# Editing a nanobody against a DUF433 domain-containing protein

The target is a DUF433 domain-containing protein from Alphaproteobacteria.

Target sequence: MRTFDRITQKPGIMGGKACIRGMRVTAAMVVNQIGAGRDIDEVLADYPYLEREDVLQALQYAAWLAEGKDLALAEEA

Starting nanobody, numbered sequentially along the chain: EVQLLESGGGEVQPGGSLRLSCAASGFTFSSYYMSWYRQAPGKQREWVSIIFTDGDTVYAESVKGRFTISRDNAKNTLYLQMSSLRAEDTAVYYCARMRDPNGPPKPSEPNQYWGQGTLVTVKP

All structures and binding outcomes here are computational predictions, and none comes from an assay.

## Step 1: phenylalanine in place of Tyr33, valine in place of Phe52

In silico, phenylalanine in place of Tyr33 (CDR1) with valine in place of Phe52 (CDR2) should lower affinity. Tyr33 hydrogen-bonds to the backbone of target Arg24, whereas phenylalanine lacks the hydroxyl and only grazes the target. Phe52 rests against target Met23, Val25 and Tyr49, a hydrophobic patch with which the shorter valine keeps no lasting contact. Either loss could be responsible. The starting design remains the parent sequence, meaning the best so far, on which the next edit is made.

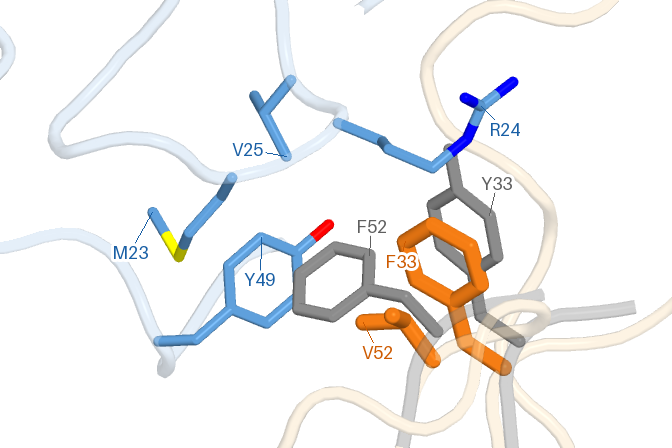
Valine in place of Phe52 and phenylalanine in place of Tyr33, with old side chains gray, new ones orange, and target Met23, Arg24, Val25 and Tyr49 blue. Only one of the repeated predictions is pictured each time, with dashes for its possible hydrogen bonds; the text counts only contacts that most of the models share.

## Step 2: isoleucine in place of Val58

With isoleucine in place of Val58 in CDR2, the modelled interface is plausibly less stable. Valine sits against target Met23 and Tyr49, but isoleucine only brushes them, and binder Phe52 loses contact with target Val25. The extra carbon may disturb a snug fit, and valine stays.

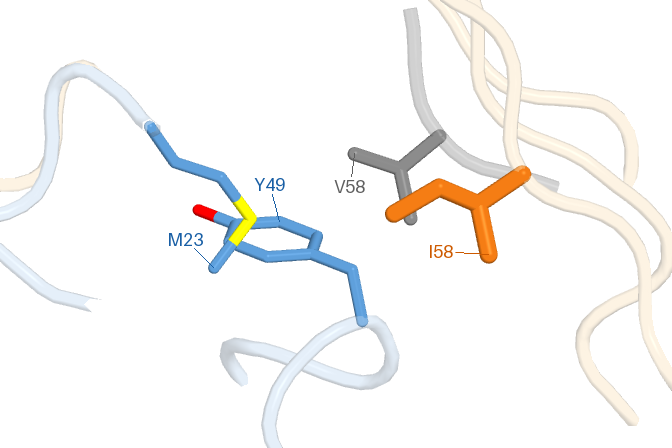
Isoleucine in place of Val58, beside target Met23 and Tyr49.

## Step 3: arginine in place of Phe52

The variant with arginine in place of Phe52 is predicted to be a far weaker binder than the parent sequence. No reliable bound structure emerges, so its contacts cannot be read. A flexible, charged side chain is probably a poor substitute for a ring lying on target Met23, Val25 and Tyr49. The edit is dropped.

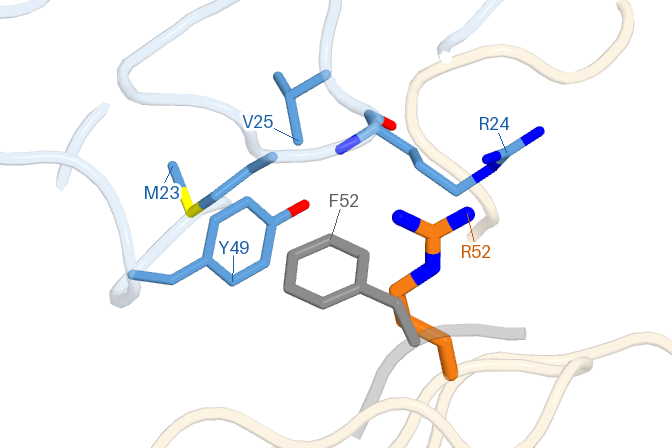
Arginine in place of Phe52, with target Met23, Arg24, Val25 and Tyr49.

## Step 4: glutamine in place of Asn102

Relative to the parent sequence, glutamine in place of Asn102 in CDR3 is expected to bind about the same. Both side chains lie against target Met14, but glutamine gives up the hydrogen bonds to target Thr26 and to the backbone of target Arg24 and Thr26. Those bonds apparently add little, perhaps because water satisfies the same groups equally well. Asparagine stays.

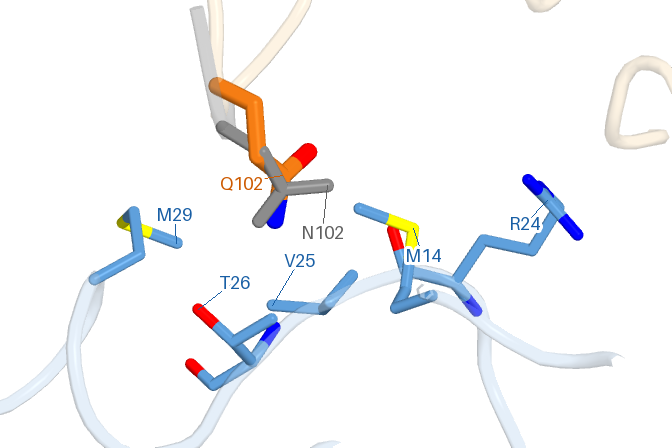
Glutamine in place of Asn102, with target Met14, Arg24, Val25, Thr26 and Met29.

## Step 5: isoleucine in place of Phe52, leucine in place of Pro101

Checked in silico, isoleucine in place of Phe52 with leucine in place of Pro101 looks like a major downgrade. In the parent sequence, Pro101 of CDR3 nestles against target Met29 and Tyr47, while the variant cannot be placed with confidence. Losing the aromatic ring, loosening the loop by removing proline, or both could explain this. Neither edit is kept.

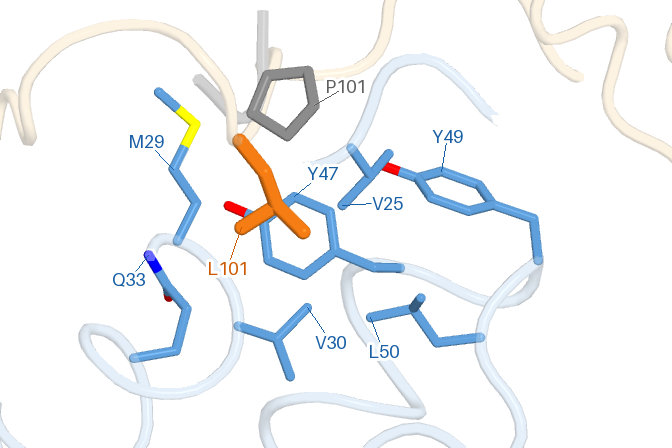
Leucine in place of Pro101, with target Val25, Met29, Val30, Gln33, Tyr47, Tyr49 and Leu50.

## Step 6: alanine in place of Tyr33, asparagine in place of Asp54

In silico, alanine in place of Tyr33 with asparagine in place of Asp54 (CDR2) should leave affinity about unchanged. Alanine loses the hydrogen bond to the backbone of target Arg24. Asparagine still leans on that arginine but, being neutral, cannot keep the salt bridge. Neither interaction seems essential here, although the edits could be offsetting each other. The parent sequence stands.

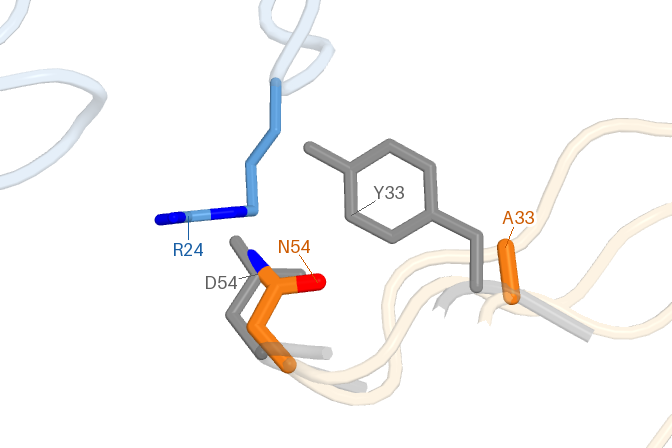
Asparagine in place of Asp54 and alanine in place of Tyr33, with target Arg24.

## Step 7: isoleucine in place of Asp56

With isoleucine in place of Asp56 in CDR2, the modelled interface is plausibly more stable. Aspartate only skims target Gly22 and Met23, and isoleucine only skims that glycine, so the contacts don't explain the gain. Removing a charge beside a hydrophobic patch may help. Ile56 joins the parent sequence.

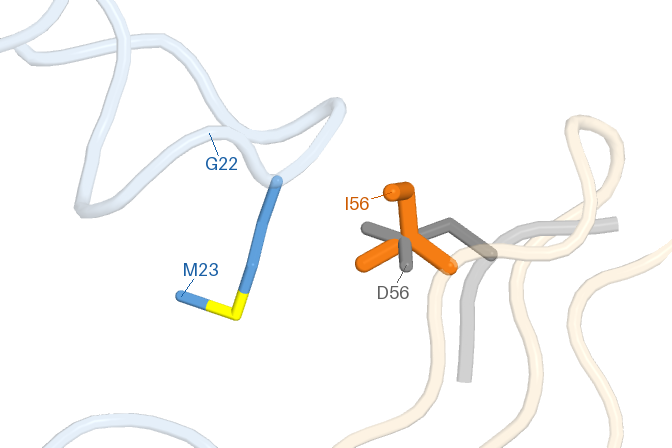
Isoleucine in place of Asp56, near target Gly22 and Met23.

## Step 8: methionine in place of Phe52, tryptophan in place of Val58

The variant with methionine in place of Phe52 and tryptophan in place of Val58 is computed to be a much weaker binder. Methionine meets target Met23 and Arg24 but lets go of Val25 and Tyr49. Tryptophan keeps target Met23 and trades Tyr49 for Arg21. Both positions thus abandon target Tyr49, a likely cost that new packing between binder Asn111 and target Asp46 does not repay. Both edits are discarded.

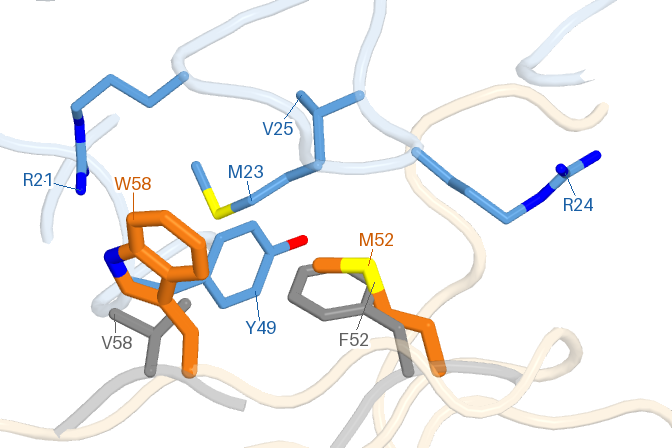
Methionine in place of Phe52 and tryptophan in place of Val58, with target Arg21, Met23, Arg24, Val25 and Tyr49.

## Step 9: aspartate in place of both Tyr33 and Asn111

Relative to the parent sequence, the design with aspartate in place of both Tyr33 and Asn111 (CDR3) is predicted to bind better. Asp33 exchanges tyrosine's backbone hydrogen bond for a salt bridge with target Arg24. Asp111 loses asparagine's hydrogen bond to target Asp46 and finds no regular partner. Binder Pro101 also leaves target Met29, and binder Asn102 loses its bonds to target Thr26.

The new charge pair is a tempting explanation, but neither edit is tested alone. Both enter the parent sequence.

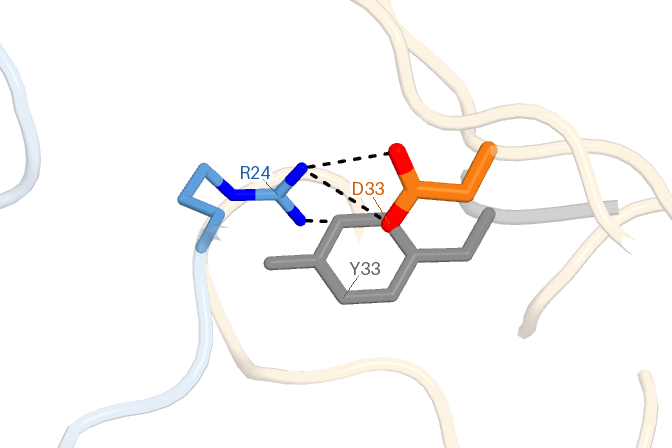
Aspartate in place of Tyr33, with target Arg24.

## Step 10: lysine in place of Pro107

Checked in silico, lysine in place of Pro107 in CDR3 looks like a downgrade. Proline fits against target Pro48 and Tyr49, while lysine makes no persistent contact. Binder Asn102 regains a bond to the backbone of target Thr26, which seemingly cannot make up for a compact ring that both packs and stiffens the loop. Proline stays.

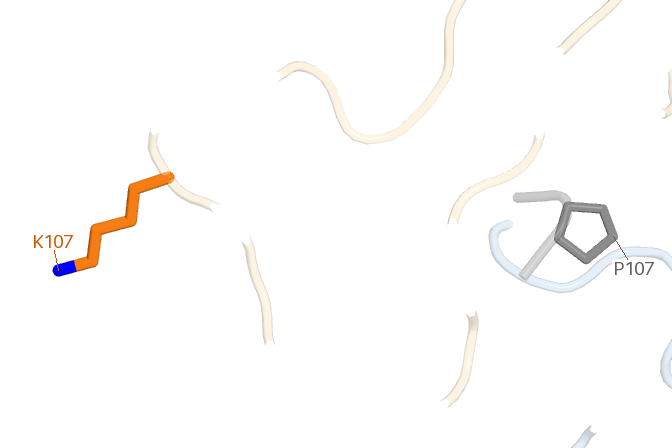
Lysine in place of Pro107, with the old binder laid onto the new pose and no target residue close enough to draw.

## Step 11: leucine in place of Phe52

In silico, leucine in place of Phe52 should lower affinity sharply. Leucine fails to hold target Met23, Val25 and Tyr49, and binder Ile50 also comes away from that tyrosine. This single edit suggests that hydrophobicity is not enough, and that the patch needs the reach and flat face of the ring. Phenylalanine stays.

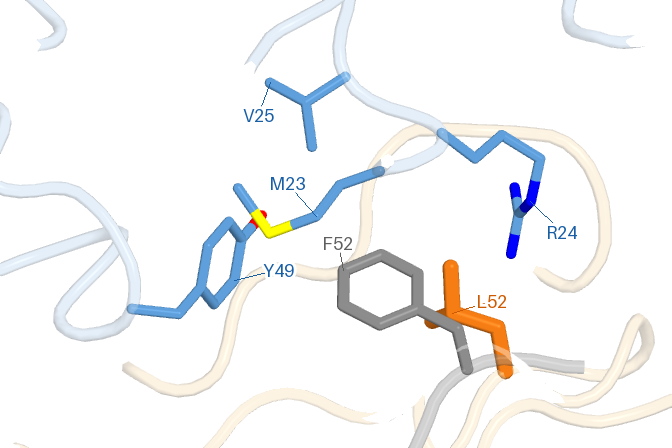
Leucine in place of Phe52, with target Met23, Arg24, Val25 and Tyr49.

## Step 12: glycine in place of Asp54, leucine in place of Lys106

With glycine in place of Asp54 and leucine in place of Lys106 (CDR3), the modelled interface is plausibly far less stable. By now Asp54 only grazes target Gly22, whereas Lys106 lies along target Asp46 and Tyr47. Neither replacement keeps a dependable contact. Lysine is the more visible loss, but glycine could also make CDR2 too flexible. Neither edit is carried forward.

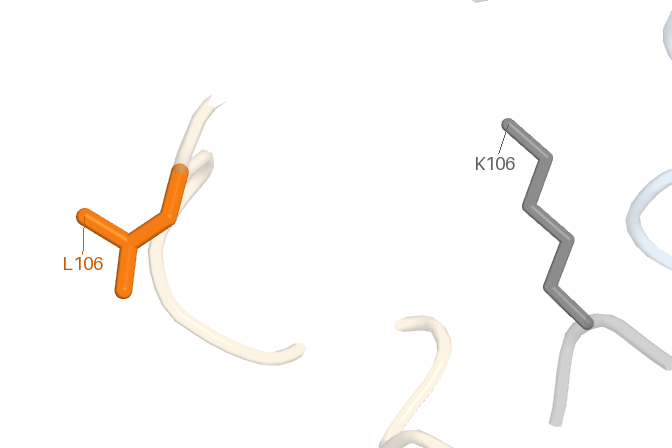
Leucine in place of Lys106, with the old binder overlaid on the new pose and no target residue within drawing range.

## Step 13: tyrosine in place of Lys106

The variant with tyrosine in place of Lys106 is predicted to be a weaker binder. Tyrosine loses the contacts with target Asp46 and Tyr47, and the nanobody shifts, bringing its Pro105 against target Gln33 and Ala36. A slender, positive side chain may suit the space beside an aspartate better than a bulky ring does. Lysine stays.

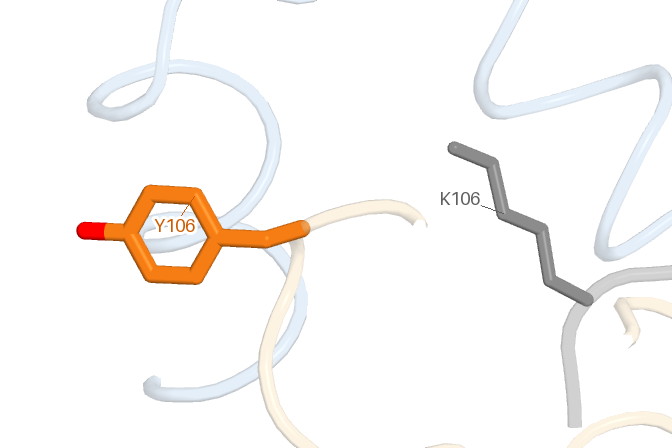
Tyrosine in place of Lys106, with the old binder superimposed on the new pose and no target residue near enough to show.

## Step 14: tyrosine in place of both Asp33 and Phe52

Relative to the parent sequence, the design with tyrosine in place of both Asp33 and Phe52 is expected to bind far worse. It yields no trustworthy pose. The first edit removes the charge that pairs with target Arg24, and the second adds a hydroxyl that may be costly to bury against target Met23, Val25 and Tyr49. Their effects cannot be separated, and both are dropped.

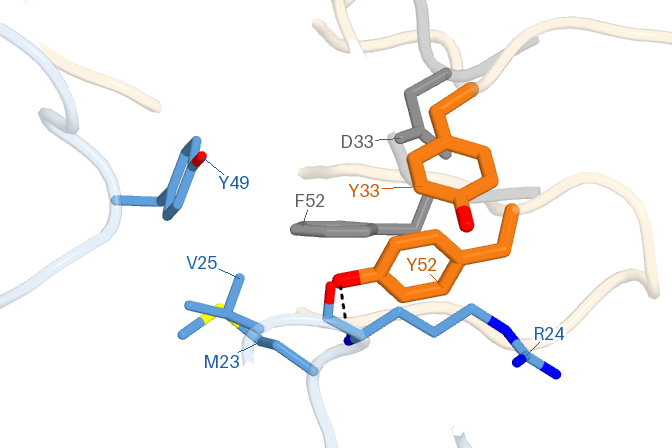
Tyrosine in place of both Phe52 and Asp33, with target Met23, Arg24, Val25 and Tyr49.

## Step 15: serine in place of Ile56, phenylalanine in place of Ser108

Checked in silico, serine in place of Ile56 with phenylalanine in place of Ser108 (CDR3) looks like a large downgrade. Ser108 sits against target Asp46 and hydrogen-bonds to it, including backbone to backbone. Phenylalanine keeps none of this, and Ser56 loses isoleucine's light touch on target Gly22 and Met23.

The nanobody moves, setting its Tyr37 against target Pro48 and its Pro105 against target Asn32 and Ala36. A large ring may not fit where serine does, though losing Ile56 could contribute too. The parent sequence is unchanged.

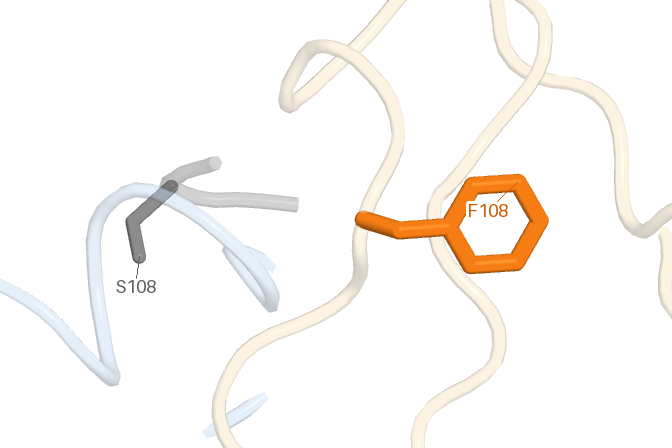
Phenylalanine in place of Ser108, with the old binder laid onto the new pose and no target residue close enough to draw.

## Step 16: leucine in place of Phe52, histidine in place of Ser108

In silico, leucine in place of Phe52 with histidine in place of Ser108 should greatly lower affinity. No convincing complex forms in the prediction. Histidine might disrupt serine's close pairing with target Asp46, but the leucine is very damaging alone in step 11, so little can be concluded about histidine. Neither edit is kept.

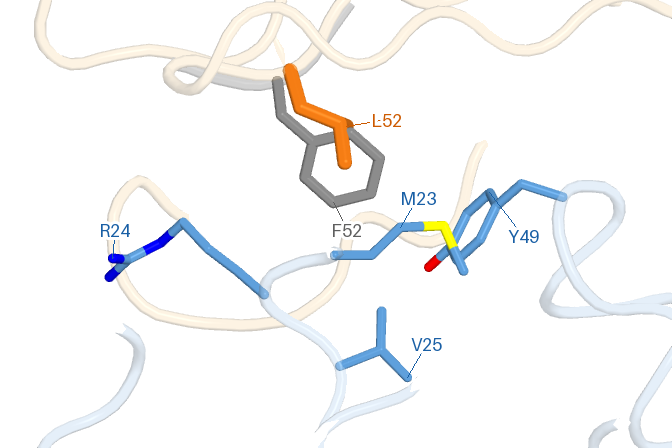
Leucine in place of Phe52, shown with target Met23, Arg24, Val25 and Tyr49.

## Step 17: phenylalanine in place of Lys106

With phenylalanine in place of Lys106, the modelled interface is plausibly less stable. The binder repositions, and the ring meets target Ala36 instead of Asp46 and Tyr47, while binder Asn102 recovers a bond to the backbone of target Thr26. As with tyrosine, the new contacts appear not to replace what lysine provides. The edit is dropped.

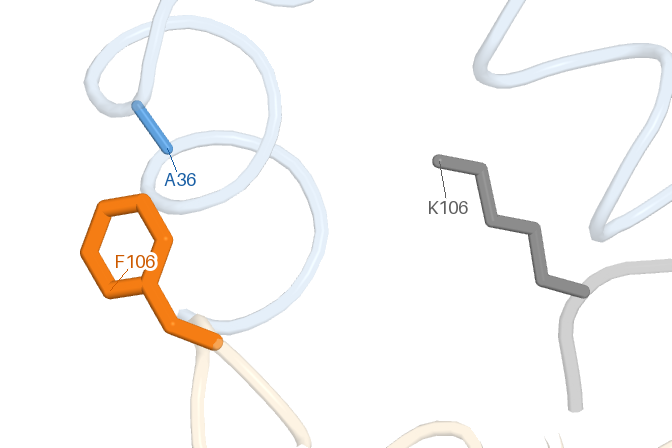
Phenylalanine in place of Lys106 near target Ala36, with the old binder overlaid on the new pose.

## The final design

The best design overall comes from step 9: EVQLLESGGGEVQPGGSLRLSCAASGFTFSSYDMSWYRQAPGKQREWVSIIFTDGITVYAESVKGRFTISRDNAKNTLYLQMSSLRAEDTAVYYCARMRDPNGPPKPSEPDQYWGQGTLVTVKP

It carries aspartate in place of Tyr33, isoleucine in place of Asp56 and aspartate in place of Asn111. It is predicted to bind far better than the starting nanobody, with moderate confidence in the modelled interface.

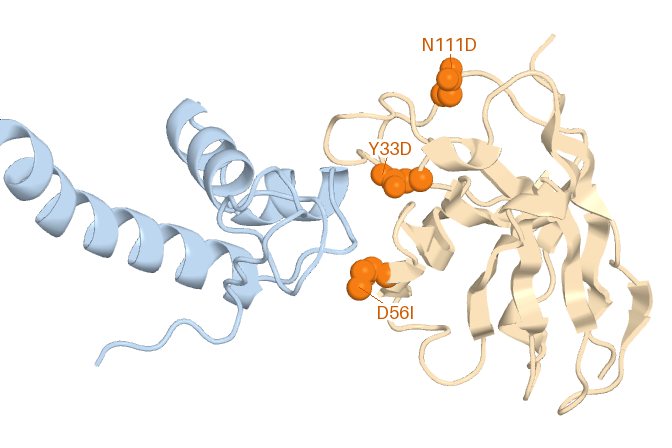
The whole final complex, with the target pale blue, the binder pale orange and the side chains that differ from the start as orange spheres.

## What this target wants from a binder

The predictions favor a closely fitted hydrophobic surface over target Met23, Val25, Pro48 and Tyr49. Binder Phe52 is central, supported by Trp47, Ile50 and Val58. Every variant that replaces Phe52 fares worse, although only arginine and leucine are tested alone. At binder position 58, even isoleucine is less favorable than valine.

In CDR3, they favor keeping Lys106, Pro107 and Ser108 along the target stretch from Asp46 to Tyr49. That means a slender positive side chain, a rigid ring and a small hydrogen-bonding residue, though the evidence for serine comes only from paired edits. Binder Gly103, Pro104 and Pro105 also contact the target but are untested.

Around this core, the predictions favor isoleucine over aspartate at binder position 56, and an aspartate at position 33 facing target Arg24, introduced together with binder Asp111. They argue against aromatic rings at position 106, lysine at position 107 and, most consistently, giving up the phenylalanine at position 52.